Nanobody variants against a Clostridiaceae helicase helix-turn-helix domain protein

The starting design was a 121-residue nanobody, modelled with CDR1 and CDR3 against a largely helical surface of a helicase helix-turn-helix domain-containing protein from Clostridiaceae. All structures and binding effects described here were computed, not measured.

Target: MAGEKRKKVIIDNETRKVDEIAIDMLKNNIKIDEVSKEIEVSISTILGYVTDYIKEFGENGFNINLNDFYNEEEEETILKAINKVGYEKISLIKKELPDYIKYEAIRAVILKEFFKA

Starting nanobody: QVQLVESGGGLVQAGGSLRLSCAASGRILRFYYTGWFRQAPGKEREFVAVVSWSGDDTDYAHSVKGRFTISRDNAKNTVYLQMNSLKPEDTAVYYCAVLYPSGGGYKVEYWGQGTQVTVSS

The two are predicted to dock like this:
Amino acid sequence: MAGEKRKKVIIDNETRKVDEIAIDMLKNNIKIDEVSKEIEVSISTILGYVTDYIKEFGENGFNINLNDFYNEEEEETILKAINKVGYEKISLIKKELPDYIKYEAIRAVILKEFFKA
Amino acid sequence: QVQLVESGGGLVQAGGSLRLSCAASGRILRFYYTGWFRQAPGKEREFVAVVSWSGDDTDYAHSVKGRFTISRDNAKNTVYLQMNSLKPEDTAVYYCAVLYPSGGGYKVEYWGQGTQVTVSS
């Protein structure tokens, strides 16, 4: 019967905890698809969390195969879109791209630049 | 962290030329632009020129078009500003900057320390 209602928490607090949980799991070499399943957050959102972490702290230790999210033609196309509208608002970048290019590909291209920084 | 170090400034007579260099100490992300701003005494810092990482996209302030040329050499991690037909009005501290599109304009990520250019009568 009943008893599945106890896990709800305040959205603001959960949002902050969720990004910290995702980062911790990734640093413990849990693969991003498993993190996504466990915390019920999209891969695109998790890639955003990682980008924000690297920008804030300057260091990383993430084992994410970013090349899984795009091919070379998609990477070039995404970079051109970012050069046009900037990298800060992913929805603006998406508007400059063909519909088949997913948010996670955009996020992965952005994150790749910060990995190499 | 990227550090930007300008060089090539100095004193030059009106009508002369100077070439400024901006060497970066770290990697410039492929979606960043690099460019030049300048600040004359008592004035606000103003845009001069910008170039994309690829080199394919450039823009110039109206006051310098046709006289100044921006270019880059990614192998040397360096951006250049060739300044020809210099005028006393070009006298300023010239700052290298790394920037990107944001909110209809640009947002500066890193500034250099500046190099003085003085154009005499």

Residues are numbered sequentially along each chain, not by an antibody scheme. In CDR1, R27 and R30 formed salt bridges with target E113, and R30 also paired with target E75. L29 and F31 lay against target F114 and its neighbours, while Y33 hydrogen-bonded to the backbone of target N83. In CDR3, Y100, P101, S102 and K107 met the target loop around G86, Y87 and E88. This design was the initial baseline, meaning the best so far, from which each variant was made and against which it was compared.

1. L29R/Y33L was predicted to strongly destabilize the complex. L29 had rested on target E113 and F114, and Y33 had bonded to the target N83 backbone. No reliable binding mode emerged for the variant. Leucine cannot supply a side-chain hydrogen bond, which may have contributed, but the two edits could not be separated.

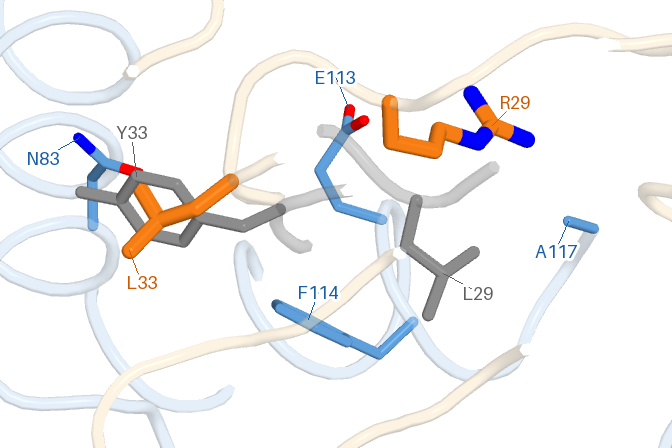
L29R/Y33L near target N83, E113 and F114, with old side chains in gray, new ones in orange and target residues in blue. Only one of the repeated predictions is pictured each time, with dashes for its possible hydrogen bonds; the description keeps to bonds found in a majority of the models.

2. With F31L/P101D, predicted affinity decreased sharply. F31 had filled a mostly nonpolar patch formed by target I82, Y87, I110, E113 and F114, and P101 had covered target V85 and G86. The variant could not be placed with confidence. Aspartate may have been a poor match for the uncharged surface beneath P101, especially near acidic target E88.

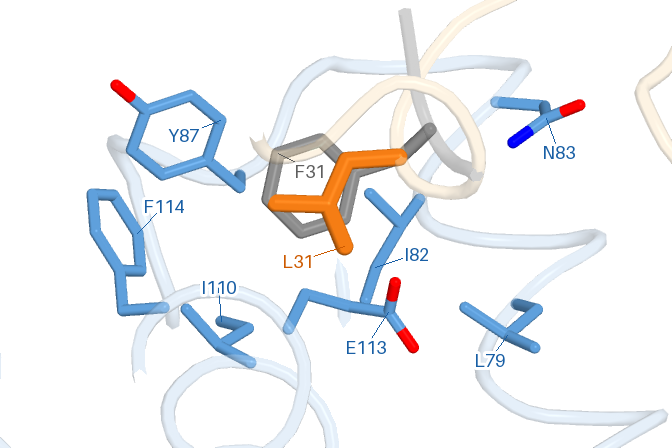
F31L beside target I82, Y87, I110 and F114.

3. L29P/P101Y/K107T produced a large decrease in predicted affinity. P29 preserved the contacts with target E113 and F114, and binder Y32 gained packing on target Y87 and F114. However, Y101 reached only target V85, T107 lost the salt bridge to target E88, and binder S102 lost its hydrogen bond to that glutamate. Binder R27 also left target K116. The weakened hold on the E88 loop was a plausible cause.

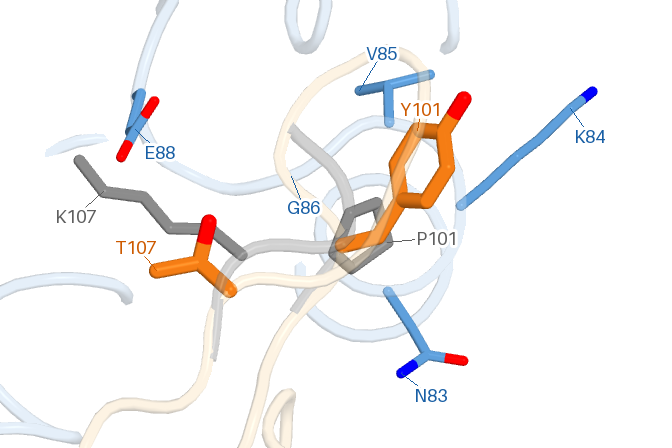
P101Y/K107T beside target V85, G86 and E88.

4. For S54T/S102R, the prediction was a much less stable complex, with no well-defined pose. S54, in CDR2, had made no lasting contact, whereas S102 had hydrogen-bonded to target E88. Arginine can pair with glutamate, but its length may not have suited a position occupied by serine.

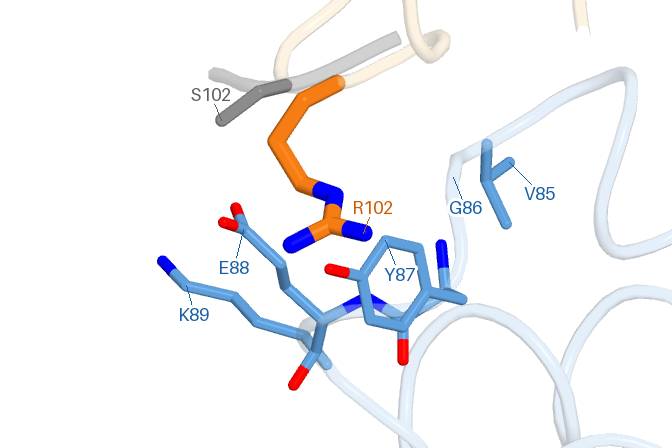
S102R overlaid on the baseline pose near target E88 and K89.

5. R27E/Y100S markedly decreased predicted affinity. R27 had paired with target E113 and bonded to the backbone of target E113 and K116. Y100 had lain on target Y87 and E88 and hydrogen-bonded to the latter. The new arrangement was unresolved, but a glutamate facing E113 and the loss of the CDR3 ring could each have been costly.

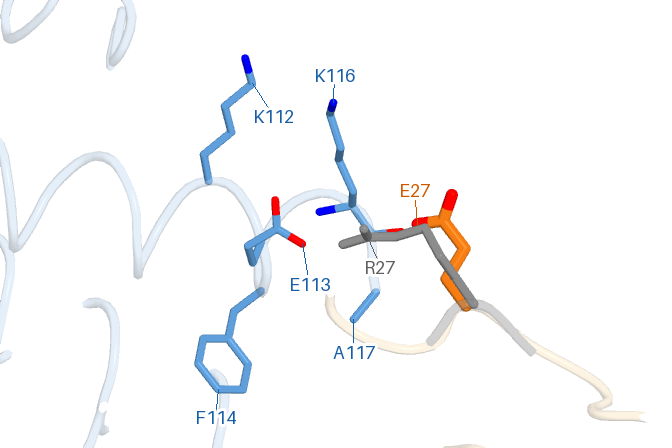
R27E overlaid on the baseline pose near target E113 and K116.

6. R30D/F31D was predicted to destabilize the complex severely, and no dependable pose was found. The edits replaced an arginine bridging target E75 and E113, and a ring seated against target I82 and F114, with two carboxylates. Charge repulsion and the cost of burying a charge were both likely penalties.

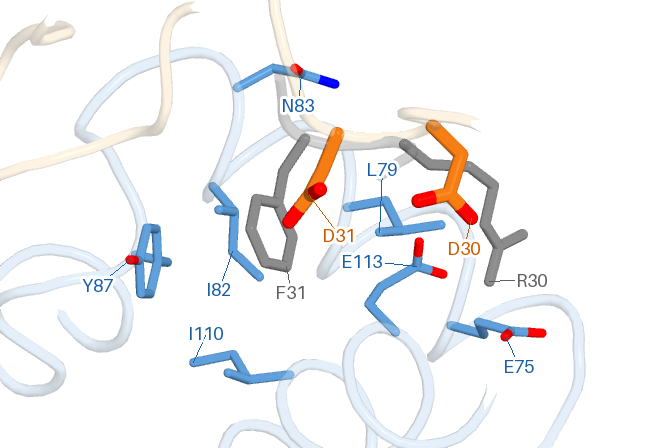
R30D/F31D overlaid on the baseline pose near target E75, I82 and E113.

7. Predicted affinity for Y32M/Y33T/Y100F was far below the baseline. Y32 had only grazed target Y87 and F114, while Y33 and Y100 had hydrogen-bonded to target N83 and E88, respectively. Threonine is much shorter than tyrosine and phenylalanine lacks its hydroxyl, but without a credible pose the loss could not be traced to any one edit.

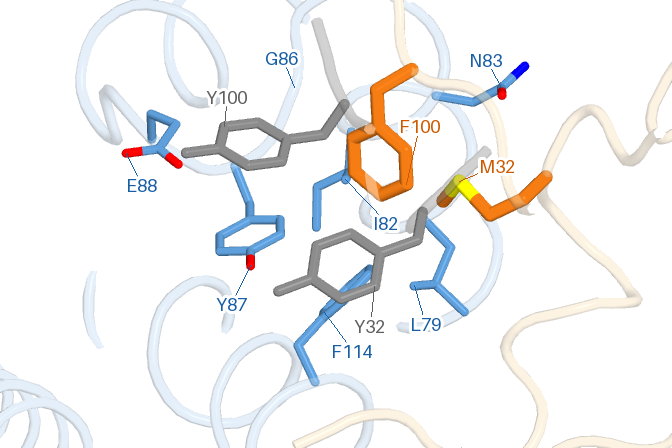
Y32M/Y100F near target Y87, E88 and F114.

8. R30Y/S102H led to a steep fall in predicted affinity and left the binding mode uncertain. Tyrosine could not reproduce the salt bridges from R30 to target E75 and E113. Histidine also added bulk where S102 had bonded to target E88, so both ends of the interface may have suffered.

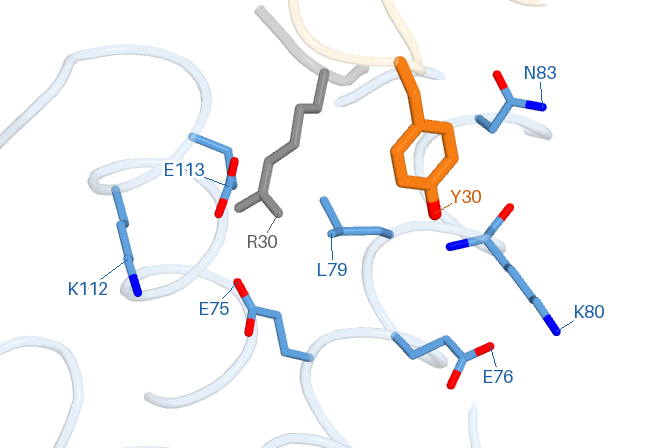
R30Y near target E75, L79 and E113.

9. Y32F/E109L was predicted to make the complex far less stable, with no settled pose. Both binder residues had lightly brushed target Y87, and Y32 also lay near target F114. Each edit removed a polar group, but such marginal contacts did not explain so large an effect.

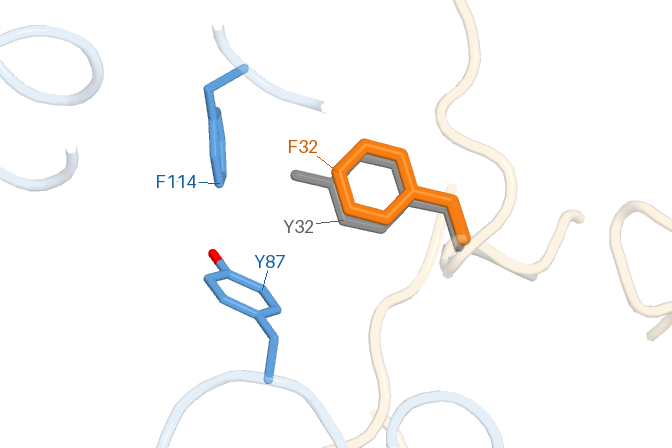
Y32F overlaid on the baseline pose beside target Y87 and F114.

10. Under Y100W/S102R, predicted affinity decreased substantially, and the nanobody could not be positioned reliably. Y100 and S102 had each hydrogen-bonded to target E88. Enlarging both may have crowded CDR3 against the target loop.

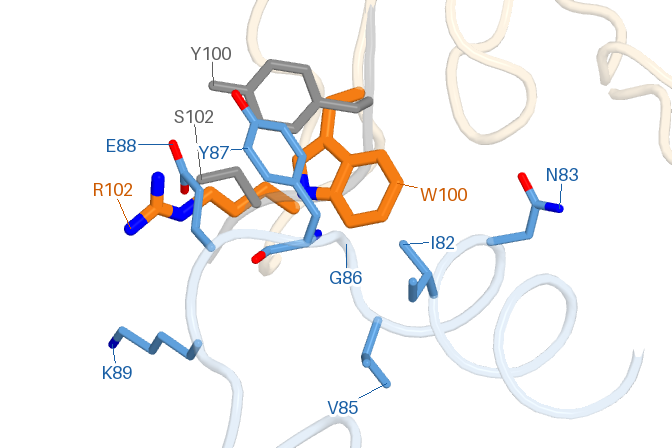
Y100W/S102R overlaid on the baseline pose near target G86, Y87 and E88.

11. F31V/Y33W/W53Y was predicted to stabilize the complex and became the baseline. V31 retained packing on target I82 and Y87 but gave up the other contacts of F31. W33 kept the hydrogen bond to the target N83 backbone and also packed on that residue. In CDR2, Y53 just reached N83, where W53 had made no lasting contact, and the backbone of binder R30 gained a hydrogen bond to it. Closer engagement of N83 may have outweighed the lost packing, although no edit was isolated.

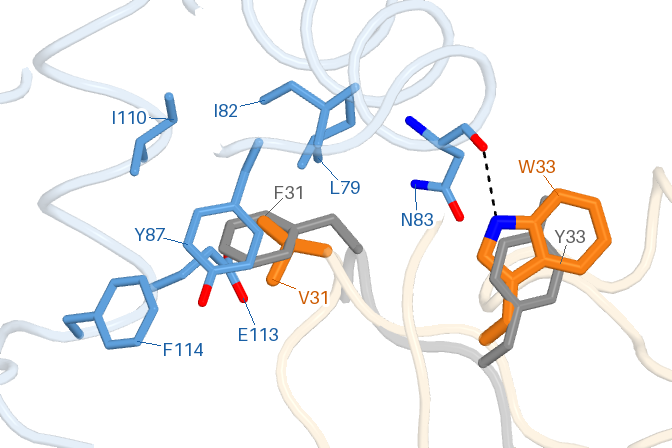
F31V/Y33W beside target I82, N83, Y87 and F114.

12. L29G/L99A increased predicted affinity, and both edits were carried forward. G29 kept only a glancing contact with target E113, where leucine had packed on E113 and F114. Neither residue at position 99 in CDR3 engaged the target steadily. Elsewhere, binder Y32 settled on target Y87 and binder Y53 on target N83, suggesting that the smaller residues let the loops seat differently.

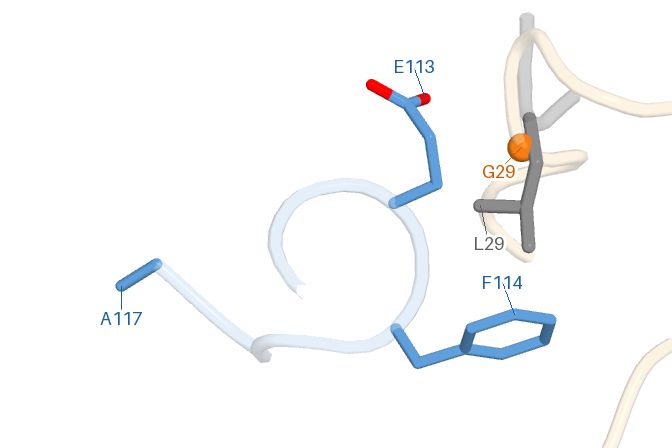
L29G near target E113, F114 and A117.

13. R27G/Y100S was predicted to greatly destabilize the complex and gave no trustworthy pose. The edits stripped away the side chain paired with target E113 and the ring resting on target Y87 and E88. Y100S was shared with variant 5, consistent with a need for that ring, but position 27 changed in both.

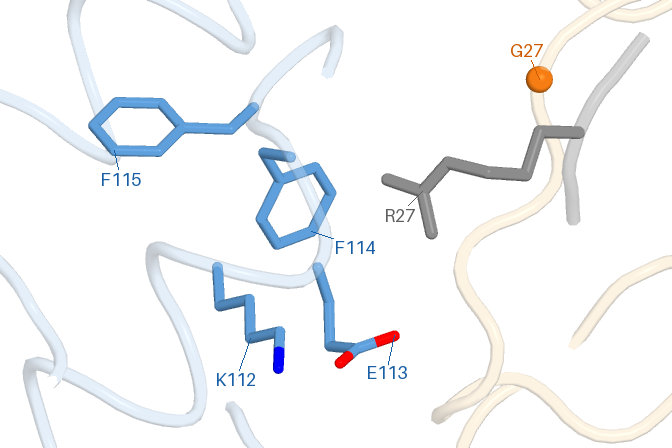
R27G overlaid on the baseline pose near target E113 and F114.

14. With R30N/Y100K/E109M, predicted affinity dropped far below the baseline, and the pose was again indeterminate. Asparagine lacked the charge with which R30 had bridged target E75 and E113, and lysine lacked the flat face that Y100 had presented to target Y87. Methionine was also unlikely to replace the hydrogen bond that binder E109 by then made to Y87.

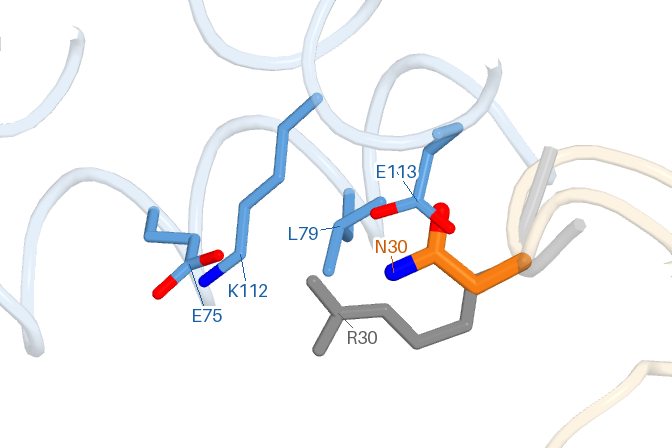
R30N overlaid on the baseline pose near target E75, L79 and E113.

15. R27Y/G29P raised predicted affinity, making this variant the baseline. Y27 exchanged the salt bridge and backbone contact with target E113 for a hydrogen bond to that residue, and packed on target K116 and A117. P29 packed on target E113, F114 and A117, and binder V31 reached F114. Broader packing on the target's C-terminal end, perhaps aided by a stiffer CDR1, probably offset the lost charge pair. The presence of P29 here also suggested that the CDR3 edits had been the larger problem in variant 3.

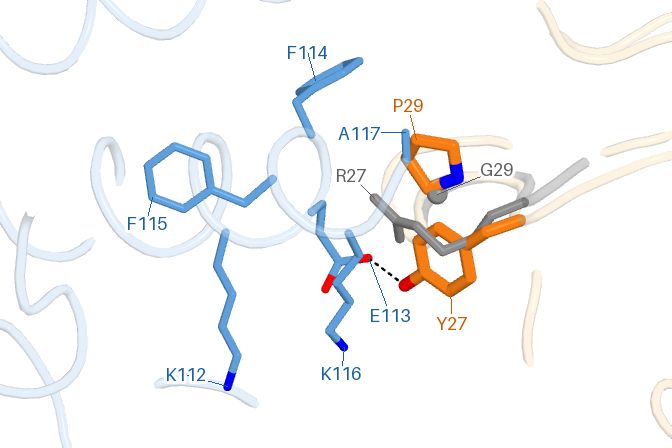
R27Y/G29P beside target E113, F114, K116 and A117.

16. R30H/Y100F decreased predicted affinity, and the baseline was retained. H30 kept its backbone hydrogen bonds to target N83 and E113 and still packed on E113, but lost both salt bridges and the contact with target L79. Binder Y53 also left N83. F100 packed on target Y87 and E88 as Y100 had, so the loss of the arginine was the likelier cause.

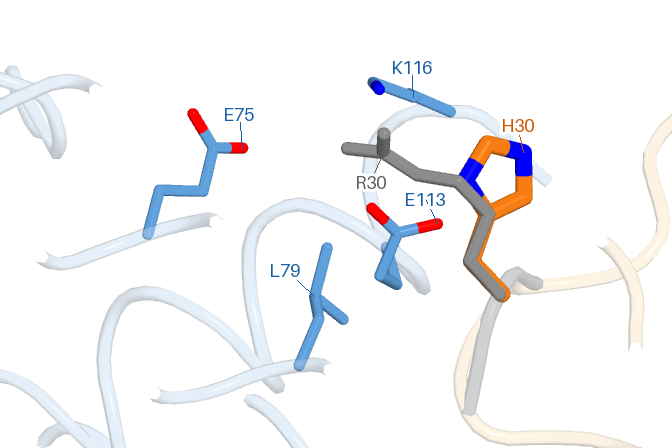
R30H near target E75, L79, E113 and K116.

Variant 15 was the best design overall. It carried R27Y/L29P/F31V/Y33W/W53Y/L99A relative to the start, with a confidently modelled interface and a large increase in predicted affinity.

Final nanobody: QVQLVESGGGLVQAGGSLRLSCAASGYIPRVYWTGWFRQAPGKEREFVAVVSYSGDDTDYAHSVKGRFTISRDNAKNTVYLQMNSLKPEDTAVYYCAVAYPSGGGYKVEYWGQGTQVTVSS

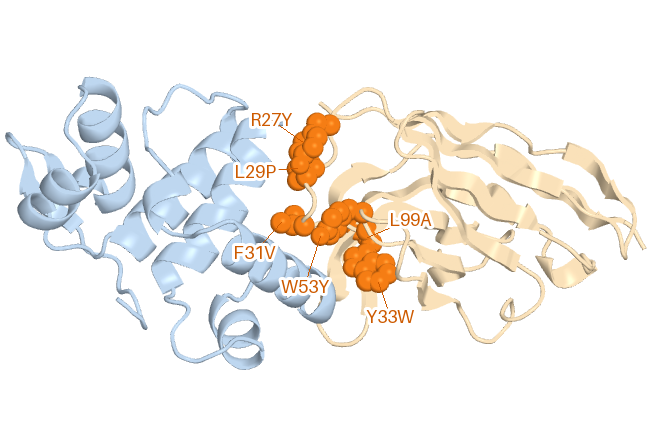
The final complex, with the target in pale blue, the nanobody in pale orange and side chains that differ from the start as orange spheres.

In CDR1, the predictions favored arginine at position 30, spanning target E75 and E113 despite lying near target K116. Around it, they favored uncharged residues that pack: tyrosine at 27 and proline at 29 on the target's C-terminal end, valine at 31 on target I82, Y87 and F114, and tyrosine at 32, which also hydrogen-bonded to Y87 in the final model. Target N83 was best served by tryptophan at 33, bonding to its backbone, together with CDR2 tyrosine at 53.

In CDR3, the predictions favored an aromatic ring at 100 over target Y87 and E88, proline at 101 on target V85 and G86, lysine at 107 paired with E88, and glutamate at 109 bonded to Y87. They disfavored variants that replaced R30 or Y100, enlarged S102, or put acidic residues at 27, 30, 31 or 101, near the target's glutamates and nonpolar surfaces. Because every variant combined edits, these single-position preferences remain inferences.